Editing a minibinder against a YCII-related domain-containing protein

The target is a YCII-related domain-containing protein from Dyadobacter sp. UC 10.

Target sequence: MSMKKYLVLYKAPVGANKQMEGATAEQQVEGMKAWMDWAQKCGGRLVDMGQPLANGLSLSSTGSSSAHSQIAGFSILQVADMHEAESLMQGHPHLAWNAECRIELHETQPVPGM

Starting binder sequence: SEEERNRRVRAVFWFLLRVRDRRTGEVYVYSGLYSAIVYNRPSLIRRALRRALRRELRKVRRKLRRKGIADRVDMRLERVVTILVPLD

Predicted complex (target, then binder):
């Protein structure tokens, strides 16, 4: 069966980031537990649990500025199709954190000539 | 600070282990949570972490023995997370 890699982008608006900054140590432990439980359930289909992301920079031909993409982290899945990728994200702790948090799934494509 | 280093904390450790069956290529992921009350000093926190990791490895190896694969796996510690929780 041919497996495909999916880039998972965790998006969080500014309000959700401020909520995280005020989290108690116990809330941080509960959040960590939820992420680790999710990773364990995914098993080998989660090829990279990823990392939180910050300090984004947007570059253009005219200069640079702080990125406003709301990308707060990533993971990489390897699954059969988008349907399976979507099913793994059901109930993901990122979506429970704040009603405005979002997860984007992007299917990798072959590099031309490779 | 010296006052912070003399305080006790609950150090919470979370481990993520990736295990690959060398024969079949199948991958398993295990996680475990441990905590200990220690003085807030790096060397003591590191010692508590090492003890917690040994307990996690024993637990995971028992699970792998029940699967019948404990002698044919590759194991990698993929992530360690430490959170220090104040006591009071």
């Amino acid at each position: 069966m041919s497996m495909k890699k999916y880039l998972v982008l965790y998006k969080a608006p500014v309000g959700a980031n401020k909520q995280m900054e005020g989290a108690t140590a116990e809330q941080q432990v509960e959040g960590m537990k939820a992420w680790m439980d999710w990773a364990q359930k995914c098993g080998g289909r989660l090829v990279d649990m990823g990392q939180p992301l910050a300090n984004g920079l947007s570059l253009s031909s005219t200069g640079s500025s702080s990125a406003h993409s709301q990308i707060a982290g990533f993971s990489i899945l390897q699954v059969a199709d988008m349907h399976e990728a979507e099913s793994l994200m059901q109930g993901h702790p990122h979506l429970a954190w704040n009603a405005e948090c979002r997860i984007e799934l992007h299917e990798t494509q072959p590099v031309p000539g490779m | 600070s010296e006052e912070e280093r003399n305080r006790r904390v609950r150090a919470v450790f979370w481990f993520l282990l990736r295990v690959r069956d060398r024969r079949t290529g199948e991958v398993y992921v295990y996680s475990g949570l441990y905590s200990a009350i220690v003085y807030n000093r790096p060397s003591l926190i590191r010692r508590a972490l090492r003890r917690a990791l040994r307990r996690e490895l024993r637990k995971v190896r028992r699970k792998l023995r029940r699967k019948g694969i404990a002698d044919r796996v590759d194991m990698r510690l993929e992530r360690v997370v430490t959170i220090l929780v104040p006591l009071d």

Every structure and outcome here is computed, and none has been confirmed by experiment.

1. Does the V29Y variant outperform the starting design in predicted binding? Prediction: No, it underperforms. Val29, on the binder's second strand, rests against the target's Gln40 and Gly43, where a helix gives way to a loop. Tyrosine reaches target Ala39 and makes a backbone hydrogen bond to Gln40, but the pose shifts, and binder Val12, Trp14 and Leu16 each lose contact as other contacts form. The ring may be too bulky for this spot. The starting design remains the parent, the best design so far and the base for the next edit.

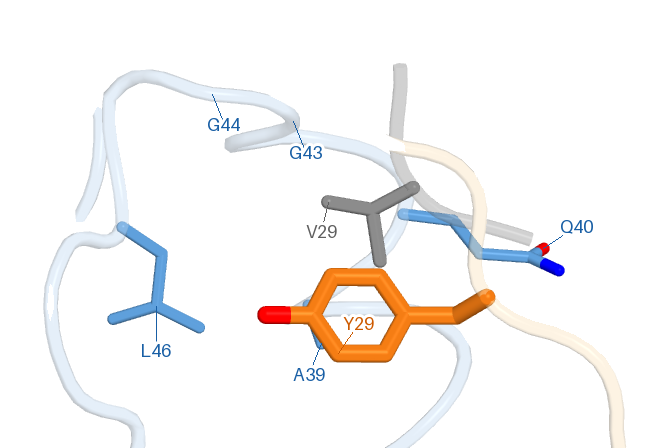
V29Y near target Ala39, Gln40 and Gly43, with the old side chain gray, the new one orange and the target's residues blue. Throughout, dashed lines are the polar contacts of just the one model drawn; the description keeps to bonds found in a majority of the models.

2. Does R79S+V81W make this a better or a worse binder? Prediction: A far worse binder. On the binder's third strand, Arg79 lies against target Met36 and Met49 and hydrogen bonds to the Gly50 backbone, while Val81 meets target Met32. Serine only grazes Met49, and tryptophan, for all its size, hardly reaches Met32. Either loss could account for the drop, and the pair is discarded.

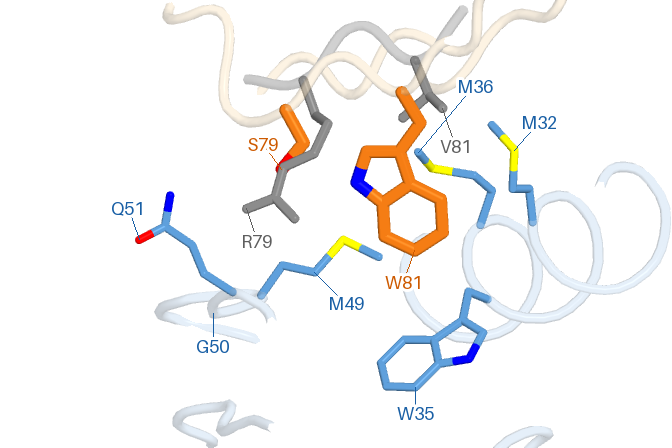
R79S+V81W beside target Met32, Met36, Met49 and Gly50.

3. Would swapping the parent for the V29Q+I83N variant improve our hit? Prediction: No, a setback. Binder Gln29 hydrogen bonds to the backbone of target Gly43 and Leu46, and binder Val27 gains a backbone bond with target Gly44. On the third strand, however, Asn83 gives up isoleucine's contact with target Gln28 and Val29 and merely brushes Met32. The new hydrogen bonds apparently do not repay the lost nonpolar packing, though the edits cannot be judged separately.

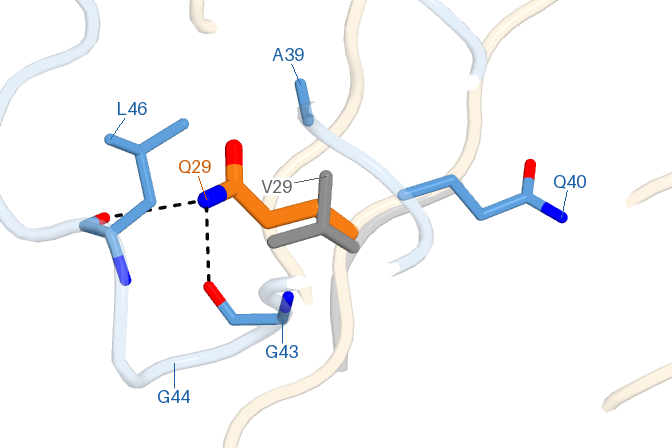
V29Q with target Gln40, Gly43 and Leu46.

4. Is V29I+Y30F favourable or unfavourable for binding? Prediction: Neither; it looks neutral. Binder Ile29 meets target Gln40 and Gly43 just as valine does. Next along the strand, position 30 only skims target Gln40 with or without the tyrosine hydroxyl. These conservative edits leave the interface much as it was, and the parent stays.

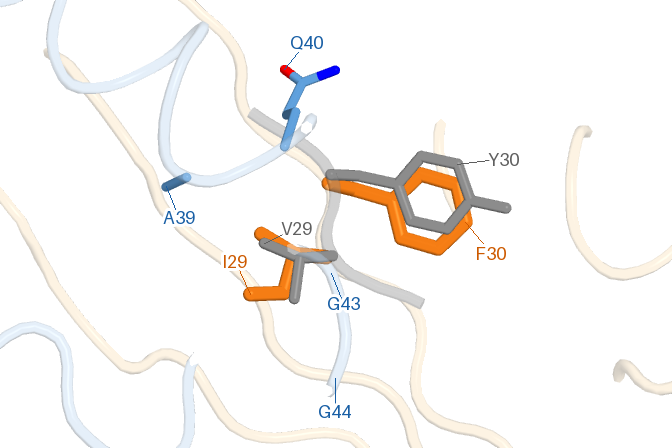
V29I+Y30F next to target Ala39, Gln40 and Gly43.

5. Does the V29L+P86V variant outperform the parent? Prediction: No, they perform alike. Binder Leu29 keeps target Gly43 and trades Gln40 for Ala39 and Leu46, while binder Arg18 gains a hydrogen bond to the target's Val47 backbone. In a binder loop, Val86 loses proline's faint contact with target Ala25. Taken with step 4, this suggests that position 29 accepts several aliphatic side chains. Neither edit is kept.

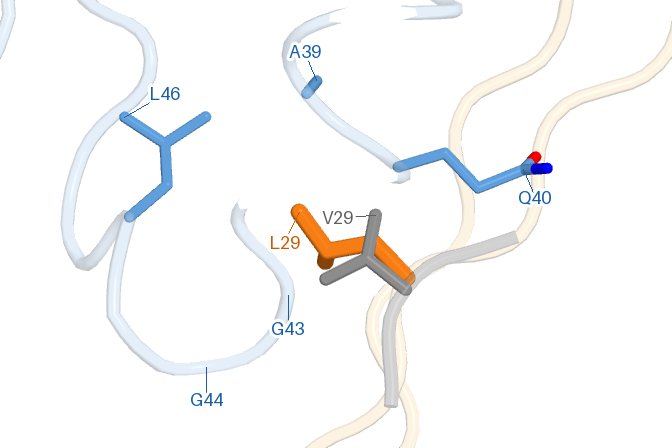
V29L among target Ala39, Gln40, Gly43 and Leu46.

6. Is the binder better or worse with V27Y+V81F? Prediction: Worse. Binder Val27, on the second strand, sits against target Gly44, which tyrosine scarcely contacts. Binder Phe81 still meets target Met32, but elsewhere the binder's Leu16, Val29 and Arg79 lose the target's Ala39, Gln40 and Met49, respectively. One or both rings may keep the binder's sheet from settling closely on the target.

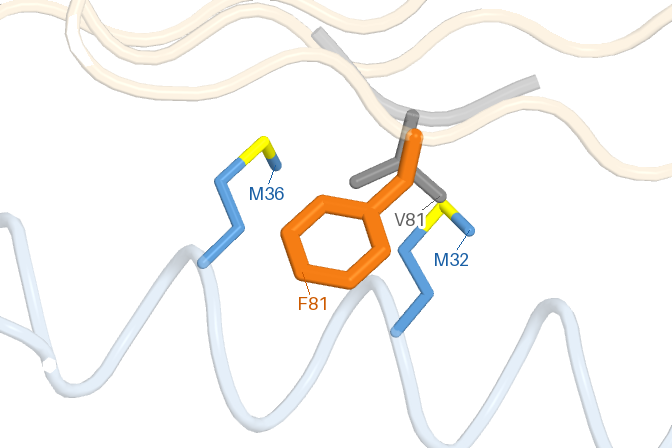
V81F beside target Met32 and Met36.

7. Would replacing the parent with the R79L variant be an improvement? Prediction: No, a step back. Binder Leu79 keeps the contact with target Met36 but loses Met49 and cannot hydrogen bond to the Gly50 backbone. Binder Leu16 picks up Met49, without making up the difference. Arginine probably suits this site because its long stem can lie along methionine while its tip donates a hydrogen bond.

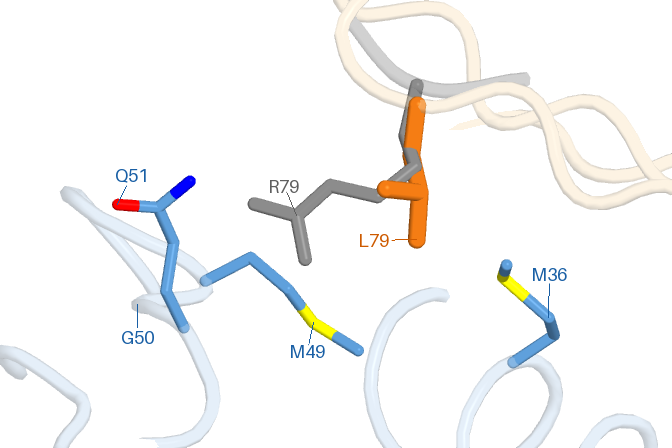
R79L with target Met36, Met49 and Gly50.

8. Is S31A favourable or unfavourable for binding? Prediction: Favourable. Ser31, on the binder's second strand, hydrogen bonds to target Gln40 through both backbone and side chain. Alanine keeps the backbone bond, gives up the other and nestles against target Met36. In this setting, the nonpolar contact seems to be worth more than the hydroxyl's bond. The S31A variant becomes the parent.

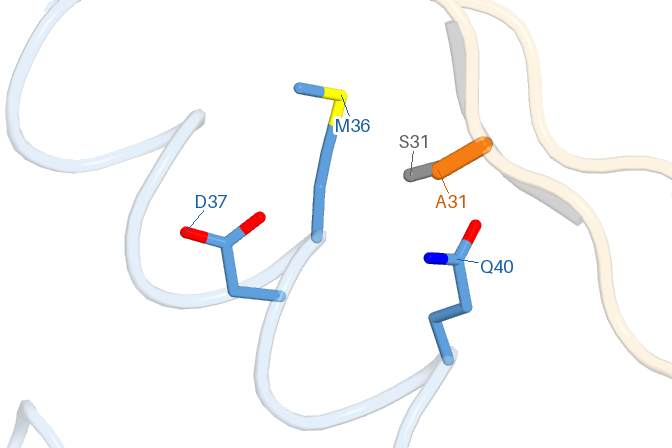
S31A near target Met36, Asp37 and Gln40.

9. Does the R18E+R79K variant outperform the parent? Prediction: No, it underperforms by a wide margin. In the parent, Arg18 on the first strand hydrogen bonds to the backbone of target Leu46, and Arg79 does the same with target Gly50. The variant cannot be placed reliably on the target, so its contacts are unknown. Glutamate cannot donate to a backbone carbonyl, and lysine is shorter than arginine; either could matter.

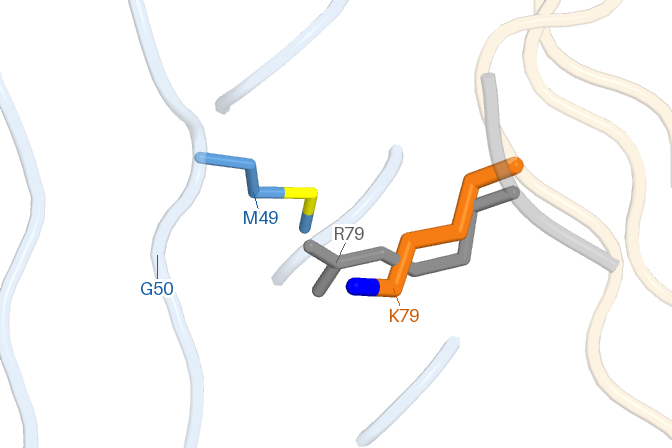
R79K with target Met49 and Gly50.

10. Does R18K+V27E give a better or a worse binder? Prediction: A much worse one. Binder Lys18 keeps the hydrogen bond to the target's Leu46 backbone and adds one to Val47. Binder Glu27 replaces valine's packing against target Gly44 with a bond between backbones. These contacts do not explain so large a fall, although a charge at a formerly nonpolar spot may be costly.

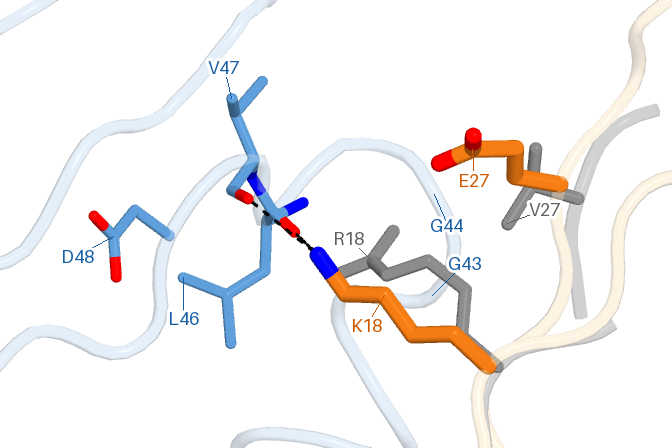
R18K+V27E along the target loop at Gly44, Leu46 and Val47.

11. Would moving to the W14V+A31S variant improve our hit? Prediction: Yes, an improvement. The parent's Trp14, on the first strand, touches target Met32, Met36 and Met49, and valine keeps Met32 and Met36. The restored binder Ser31 regains its side-chain bond to target Gln40 while retaining Met36. Binder Leu33 now reaches target Lys33, and binder Arg79 reaches target Met36. This variant differs from the start only by W14V and surpasses a design that already beat the start, so valine appears preferable to tryptophan, perhaps because it leaves its neighbours more room. It becomes the parent.

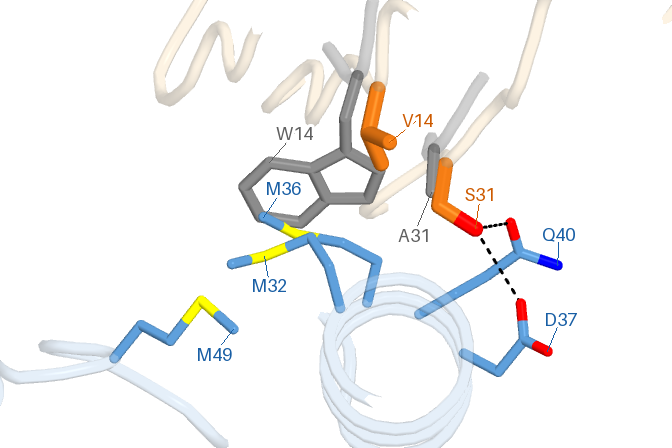
W14V+A31S facing target Met32, Met36, Gln40 and Met49.

12. Is V29T+S31E favourable or unfavourable for binding? Prediction: Strongly unfavourable. The parent's Val29 and Ser31 both engage target Gln40, with Gly43 and Met36 on either side. The variant yields no trustworthy pose. Threonine makes a nonpolar contact more polar, and glutamate puts a larger, charged group near target Met36 and Asp37, so crowding or repulsion is plausible, though neither edit is tested alone.

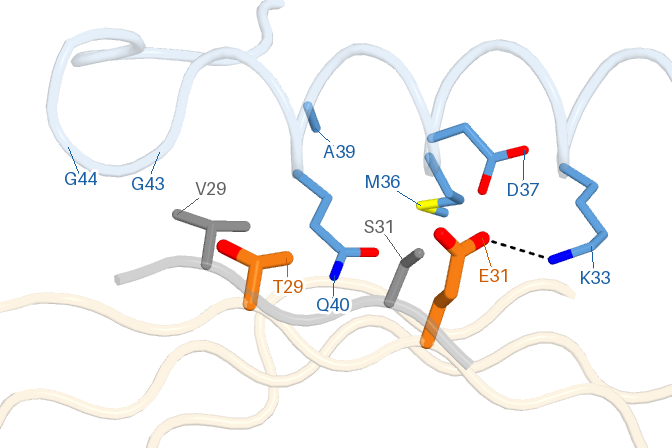
V29T+S31E near target Met36, Asp37, Gln40 and Gly43.

13. Does the V12S+R18E variant outperform the parent? Prediction: No, it falls far short. On the binder's first strand, Val12 touches target Val29 and Arg18 bonds to the target's Leu46 backbone. With the edits, the model finds no dependable placement. R18E is shared with step 9, which ends the same way, making it the likelier culprit, but it has a companion edit each time.

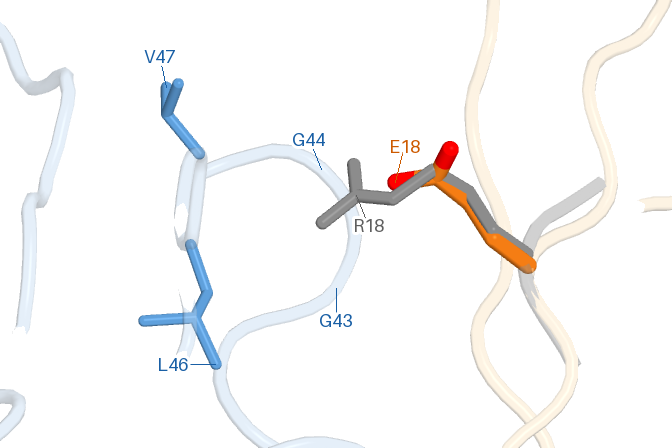
R18E beside target Gly44, Leu46 and Val47.

14. Does L16I turn the parent into a better or a worse binder? Prediction: A worse binder. Leu16, on the binder's first strand, fits against target Met36 and Ala39. Isoleucine keeps Met36 but exchanges Ala39 for Met49, and binder Arg79 loses target Met36. The two side chains are equal in size and both nonpolar, so the position of the branch probably makes the difference.

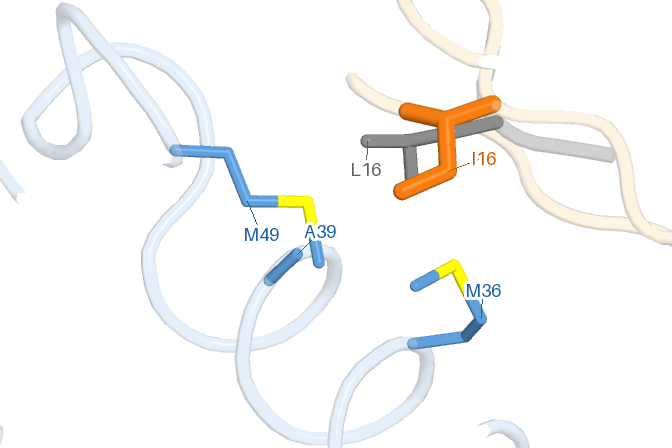
L16I among target Met36, Ala39 and Met49.

15. Would swapping the parent for the Y30L+I83L variant be a gain? Prediction: No, a setback. Binder position 30 stays at the fringe of target Gln40. The parent's Ile83 covers target Ala25, Gln28 and Val29, whereas leucine keeps Gln28 and leans toward Met32; binder Arg79 also loses target Met36. The visible changes point to position 83, though Y30L may contribute.

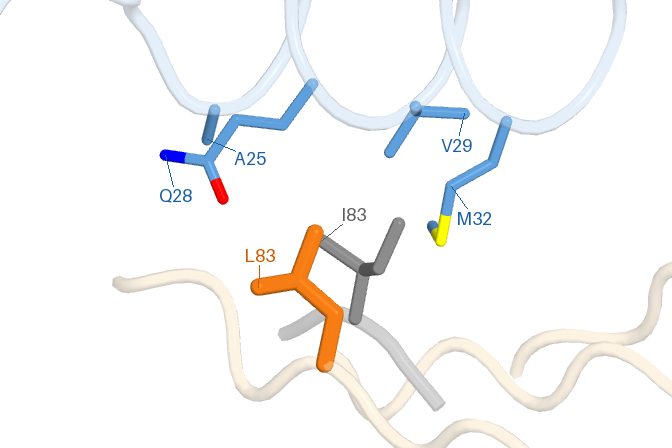
I83L against target Ala25, Gln28, Val29 and Met32.

16. Is I83V favourable or unfavourable for binding? Prediction: Unfavourable. Binder Val83 still touches target Ala25 and Val29 but no longer reaches Gln28, and binder Val14 loses target Met32. Together with the asparagine and leucine variants, this suggests that the site needs isoleucine's particular mix of length, shape and nonpolar surface.

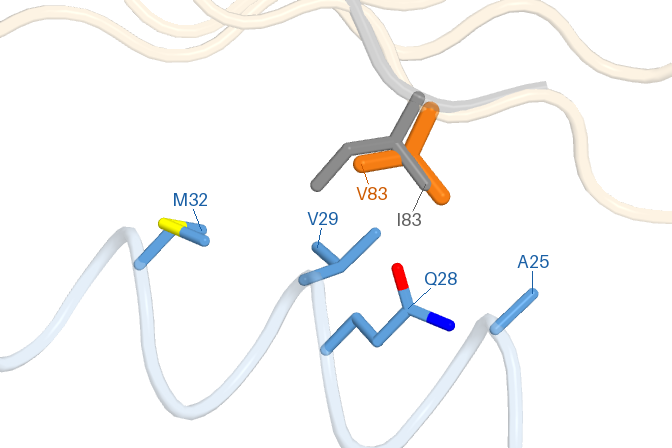
I83V with target Ala25, Gln28, Val29 and Met32.

17. Does the V12A+V14F variant outperform the parent? Prediction: Yes, it outperforms. Binder Phe14 keeps target Met32 and Met36 and extends to target Val29 and Lys33, while binder Ala12 draws back to a light touch on that same valine. Binder Leu33 loses target Lys33, and binder Ile83 loses target Ala25. Phenylalanine may cover the helix more fully than valine with less bulk than tryptophan, and alanine may make room for it, so the credit belongs to the pair. Both edits are kept.

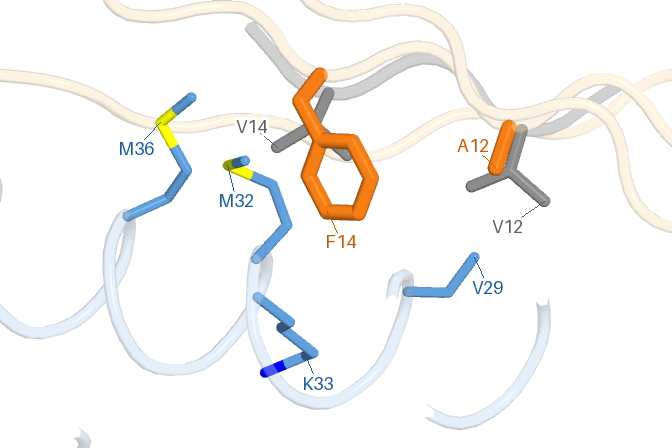
V12A+V14F against target Val29, Met32, Lys33 and Met36.

The design from step 17 is the best overall. It differs from the start by V12A+W14F, has a confidently modelled interface and is predicted to bind far better.

Final binder sequence: SEEERNRRVRAAFFFLLRVRDRRTGEVYVYSGLYSAIVYNRPSLIRRALRRALRRELRKVRRKLRRKGIADRVDMRLERVVTILVPLD

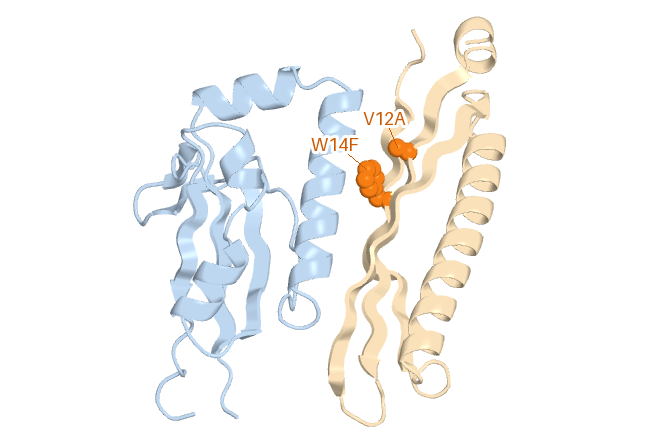
The whole final complex, with the target pale blue, the binder pale orange and the side chains that differ from the start as orange spheres.

What does this target want from a binder? The predictions favor a sheet that lays closely fitted nonpolar side chains along the target's helical surface from Ala25 to Gln40, especially over Met32 and Met36. On the binder, that means phenylalanine at 14 paired with alanine at 12, leucine at 16, valine at 81 and isoleucine at 83, with the unedited Val85 covering target Ala25 and Glu26.

Toward the target's loop, the predictions favor valine at binder position 27 and a modest aliphatic side chain at 29, whether valine, isoleucine or leucine. Binder position 31 suits a small residue, with its backbone bonded to target Gln40: alanine does better beside Trp14, while serine serves in the final design. Binder Arg18 and Arg79 are best kept as hydrogen bond donors to the backbone of target Leu46 and Gly50.

The predictions argue against tyrosine at binder position 29, leucine at 79, and even subtle reshaping at 16 or 83. On the weaker evidence of paired edits, they also disfavor rings at 27 or 81, polar residues at 29, and glutamate at 18, 27 or 31. Extra hydrogen bonds alone do not assure better predicted binding.